User: Which surface of ubiquitin from Sulfolobaceae does this antibody Fv cover?

Target: MSKVIFFGPLVQAFNSKEIEVKGEDVLQVLKNVDKKGIILDLDNNTIRPGYIILINGVDWRIKGGKITDNDIIQIIPINHGG

Starting Fv: VH: QVQLQESGPGLVKPSETLSLTCTVSGFSVNRDANHWVRQAPGKGLEWLGVITDSGDTFYNTPFTSRLTISVDTSKNQFSLKLSSVTAADTAVYYCARLDDDNEYHWGQGTLVTVSS VL: EIVLTQSPDFQSVTPKEKVTITCRASQSILISLHWYQQKPDQSPKLLIKHASTLISGIPSRFSGSGSGTDFTLTINSLEAEDAATYYCQQSLSIPITFGQGTKLEIK

Expert: It covers the target's loop and helix stretch from N56 to G64, plus strand residues I52, L54 and I76. The heavy chain gathers around target I62 and K63, while the light chain reaches across to the strands. Numbering is sequential along each chain. All structures and outcomes here come from computation, and none has been measured.

User: What does L to F at position 92 of the light chain do?

Expert: This CDR-L3 leucine rests against target I52 and L54. The mutant comes out far ahead in the prediction and becomes the running best. Phenylalanine keeps those contacts and adds target I76, while light L30 gains target F7. The larger ring probably covers this hydrophobic patch more fully.

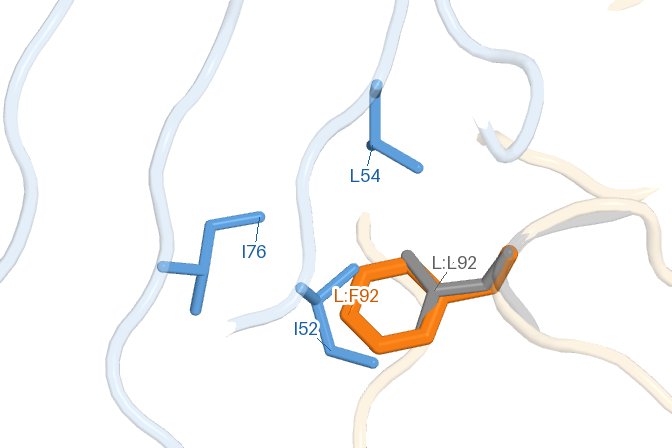
Light L to F at position 92, with the old side chain gray, the new one orange, and target I52, L54 and I76 blue. Each close-up shows one of several predicted models, with close polar atoms joined by dashes; the discussion ignores those that don't recur across predictions.

User: And heavy N to D at position 102?

Expert: This CDR-H3 asparagine touches target V58 and hydrogen-bonds to target K63 and the N56 backbone. The mutation is expected to hurt and is dropped. Aspartate forms a salt bridge with K63, but the N56 bond goes, as does heavy D99's backbone bond to K63. The bridge may not repay the cost of partly burying a charge.

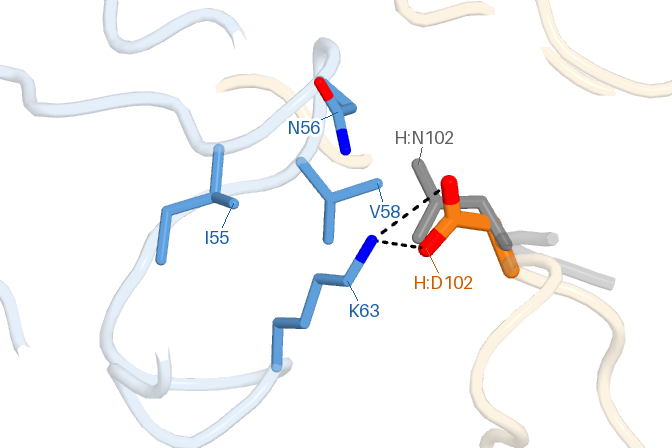
Heavy N to D at position 102, beside target I55, N56, V58 and K63.

User: What about heavy N to V at position 102?

Expert: This replaces the same asparagine, with its links to target N56, V58 and K63. The mutant scores about level with the running best, so asparagine stays. Valine lies against V58 and K63, and heavy D99 and D100 lose their backbone bonds to K63. Meanwhile heavy D53 meets target K66 and light H50 bonds to the target N56 backbone, which may offset the losses.

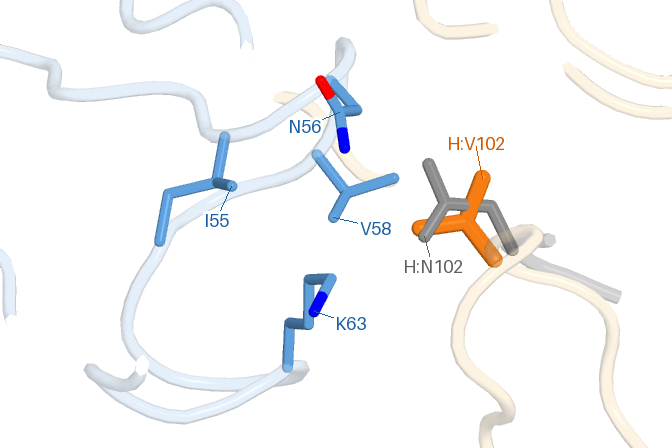
Heavy N to V at position 102, beside target I55, N56, V58 and K63.

User: How does light L to S at position 30 fare?

Expert: In the running best, this CDR-L1 leucine leans on target F7. Serine comes out behind in the prediction and is set aside. It makes no lasting target contact, probably being too short to reach the ring.

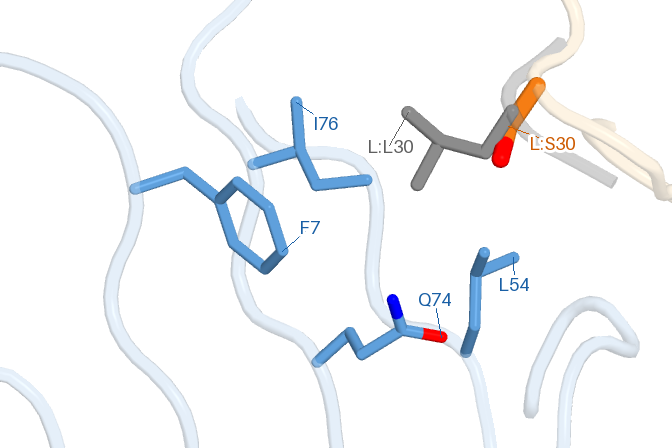
Light L to S at position 30, with target F7, L54, Q74 and I76.

User: And light L to N at position 30?

Expert: The leucine touching target F7 is again replaced. This mutant also scores below the running best, so leucine remains. Asparagine only grazes target F7, Q74 and I76. Its size is near leucine's, suggesting that nonpolar character matters as well as reach.

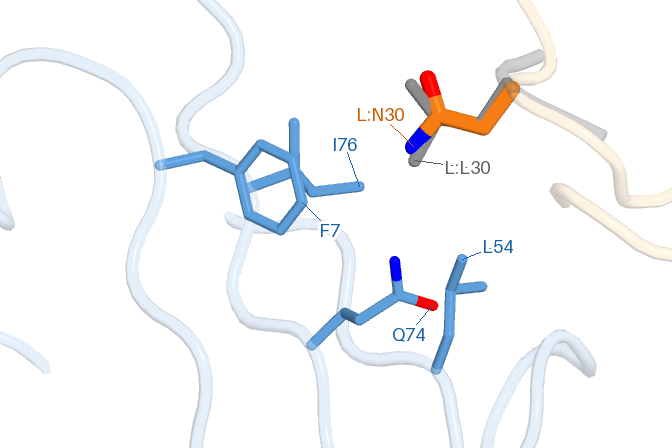
Light L to N at position 30, with target F7, L54, Q74 and I76.

User: What happens with light S to L at position 91?

Expert: This CDR-L3 serine touches target V58 and hydrogen-bonds to the target backbone at G57 and D59. The mutation is expected to help and joins light F92 in the running best. Leucine gives up the G57 bond, keeps V58 and the backbone-to-backbone bond with D59, and reaches target I62. Heavy N102 also settles against target K63. The added hydrophobic burial seems to outweigh the lost bond.

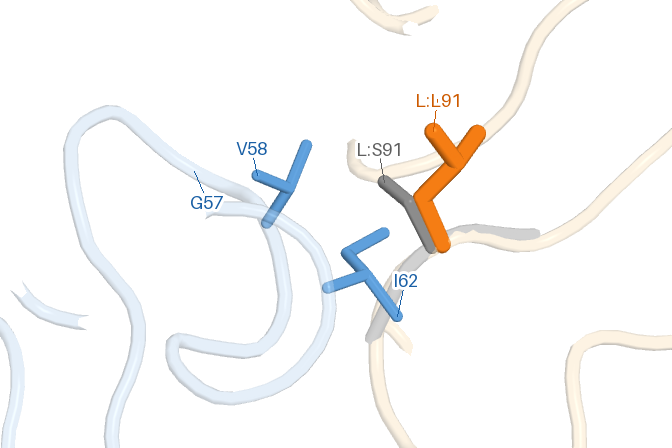
Light S to L at position 91, near target G57, V58 and I62.

User: On that background, what does heavy N to D at position 102 do?

Expert: The asparagine now lies against target V58 and K63 while bonding to N56 and K63. The mutant scores below the running best and is discarded. The K63 salt bridge appears again, but the N56 bond, heavy D99's bond to K63 and light L30's contact with target F7 vanish. Since valine is tolerated without the N56 bond, charge is the likelier problem.

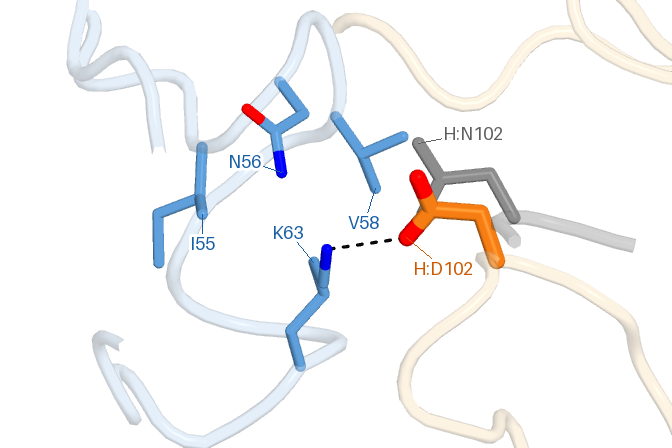
Heavy N to D at position 102, among target I55, N56, V58 and K63.

User: Suppose heavy F to V at position 58 accompanies heavy N to D at position 102?

Expert: The CDR-H2 phenylalanine sits against target R61, and the asparagine engages target N56, V58 and K63. The pair comes out far behind in the prediction, and neither is kept. Valine scarcely reaches R61, while aspartate brings the same bridge and losses as before. The drop exceeds that for aspartate alone, suggesting that bulk beside R61 matters.

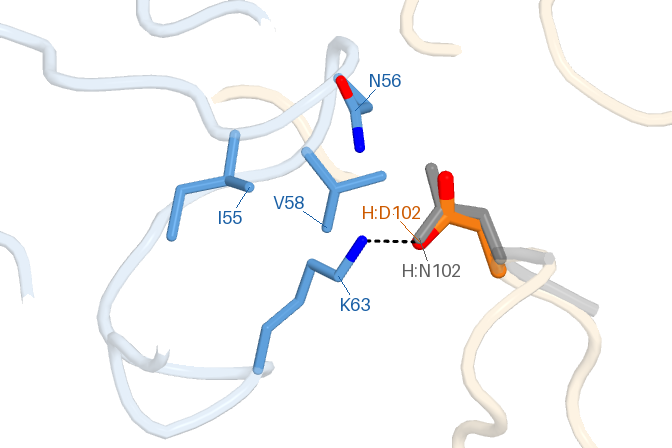
Heavy N to D at position 102, shown with target I55, N56, V58 and K63.

User: What about heavy F to W at position 58?

Expert: Phenylalanine's partner here is target R61. The prediction is essentially unchanged, and the running best keeps phenylalanine. Tryptophan also rests on R61, so its larger ring apparently finds nothing more to use.

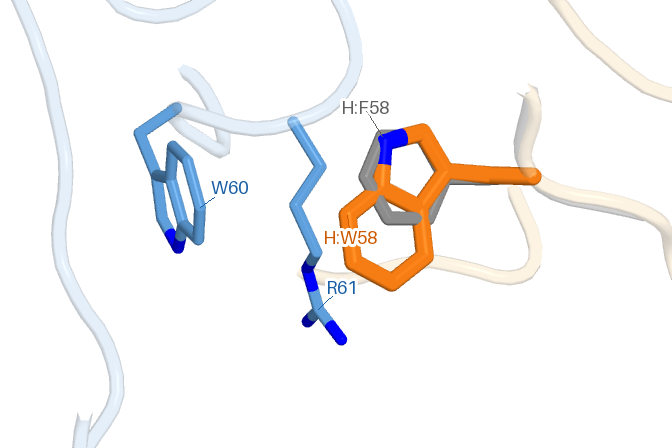
Heavy F to W at position 58, next to target W60 and R61.

User: And heavy A to G at position 33 with heavy N to D at position 102?

Expert: The CDR-H1 alanine touches target K63, which the asparagine contacts along with N56 and V58. The combination is expected to hurt and is not carried forward. Glycine loses K63 and only brushes target I62, while aspartate repeats its bridge and accompanying losses. Aspartate alone also falls behind, so glycine's own effect is unclear.

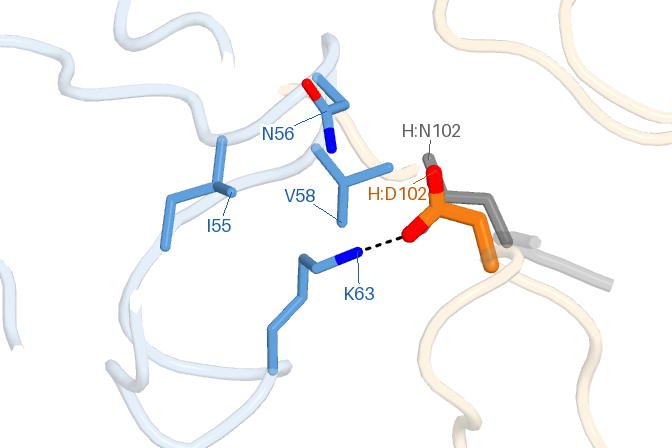
Heavy N to D at position 102, alongside target I55, N56, V58 and K63.

User: How about heavy F to M at position 58 with light S to G at position 32?

Expert: The phenylalanine contacts target R61, and the CDR-L1 serine hydrogen-bonds to the target G57 backbone. This mutant scores far below the running best, which stands. Methionine still meets R61, but glycine loses the bond and hardly touches G57, although light I94 gains contact with target D59 and I62. The missing hydroxyl, a looser loop or the lost ring could each contribute, and this pairing cannot separate them.

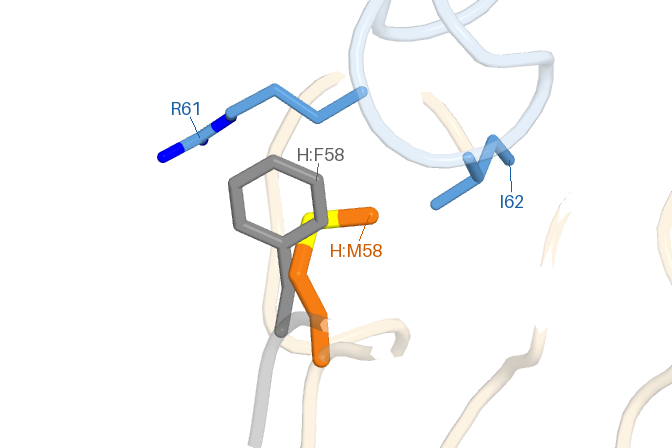
Heavy F to M at position 58, near target R61 and I62.

User: What does light F to R at position 92 do?

Expert: The phenylalanine spans target I52, L54 and I76. Arginine comes out behind in the prediction, so the ring stays. Arginine holds I52 and L54 but loses I76, and light L30 leaves target F7, while heavy N102 fits less closely against target K63. A flexible, charged side chain probably suits this greasy patch less well.

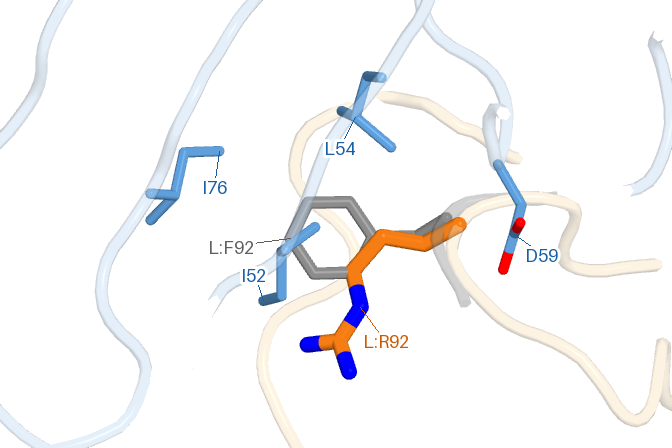
Light F to R at position 92, with target I52, L54, D59 and I76.

User: What about heavy T to I at position 52 with heavy Y to F at position 104?

Expert: The CDR-H2 threonine contacts target G64, and the CDR-H3 tyrosine only skims target I62. The mutant scores above the running best, and both mutations are carried forward. Isoleucine keeps G64 and adds target W60, while phenylalanine remains marginal at I62. Heavy D53 gains a bond to the target K66 backbone, and light I94 meets I62. In exchange, backbone bonds from heavy D99 to target K63 and from light I94 to target D59 disappear, and heavy N102 eases off K63. Hydrophobic contact with W60 is a plausible explanation, but neither mutation can be credited alone.

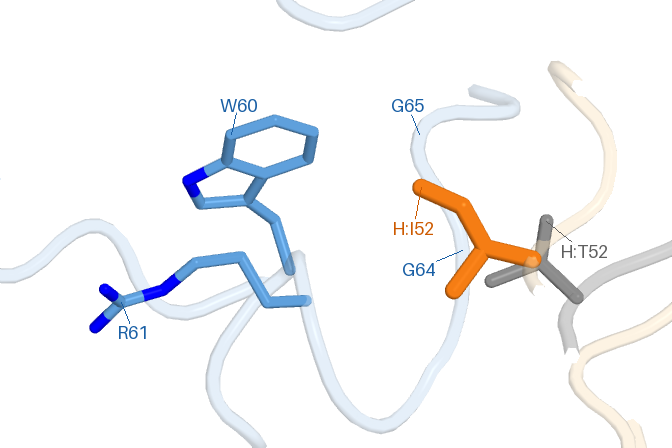
Heavy T to I at position 52, beside target W60, R61, G64 and G65.

User: And heavy I to G at position 52?

Expert: The isoleucine nestles against target W60 and G64. The mutation is expected to hurt and is left out. Glycine keeps only a faint touch on G64, and heavy D53 loses its contacts with target G64, G65 and K66. A side chain here may both fill space and steady the loop.

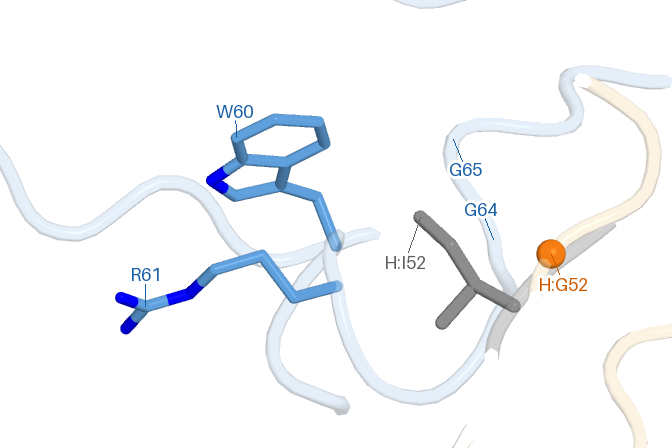
Heavy I to G at position 52, beside target W60, R61, G64 and G65.

User: How does heavy H to D at position 35 fare?

Expert: This CDR-H1 histidine presses against target I62 and hydrogen-bonds to its backbone. The mutant comes out far behind in the prediction, so histidine stays. Aspartate hardly reaches I62, and heavy A33, I52 and D53 lose target K63, W60 and G64, respectively. A short, charged group beside the hydrophobic I62 probably unsettles the surrounding interface.

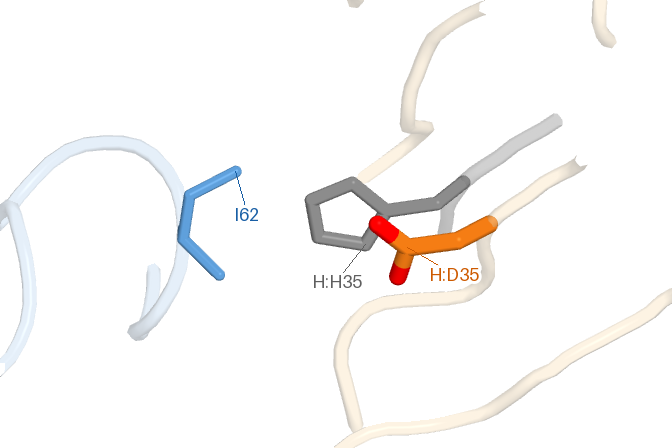
Heavy H to D at position 35, next to target I62.

User: Which design is best overall, and what does this target want from a binder?

Expert: The best carries light L91 and F92 with heavy I52 and F104. It scores far above the start, and its interface is predicted with confidence.

Its sequence: VH: QVQLQESGPGLVKPSETLSLTCTVSGFSVNRDANHWVRQAPGKGLEWLGVIIDSGDTFYNTPFTSRLTISVDTSKNQFSLKLSSVTAADTAVYYCARLDDDNEFHWGQGTLVTVSS VL: EIVLTQSPDFQSVTPKEKVTITCRASQSILISLHWYQQKPDQSPKLLIKHASTLISGIPSRFSGSGSGTDFTLTINSLEAEDAATYYCQQLFSIPITFGQGTKLEIK

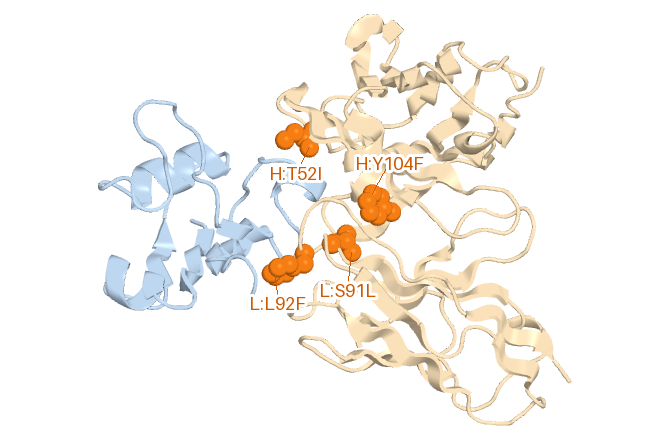
The whole final complex, with the target pale blue, the binder pale orange, and side chains that differ from the start as orange spheres.

The predictions favor broad hydrophobic coverage: an aromatic ring at light 92 over target I52, L54 and I76, leucine at light 30 against target F7, and leucine at light 91 against target V58 and I62. On the heavy chain they favor histidine at 35 for target I62, an aromatic at 58 beside target R61, and a neutral residue at 102. Isoleucine at heavy 52, reaching target W60, is favored together with heavy F104. Light S32 seems worth keeping for its bond to target G57, though the evidence comes only from paired mutations.

They disfavor aspartate at heavy 35 or 102, even where a salt bridge forms, along with arginine at light 92, small polar residues at light 30, and glycine at heavy 52.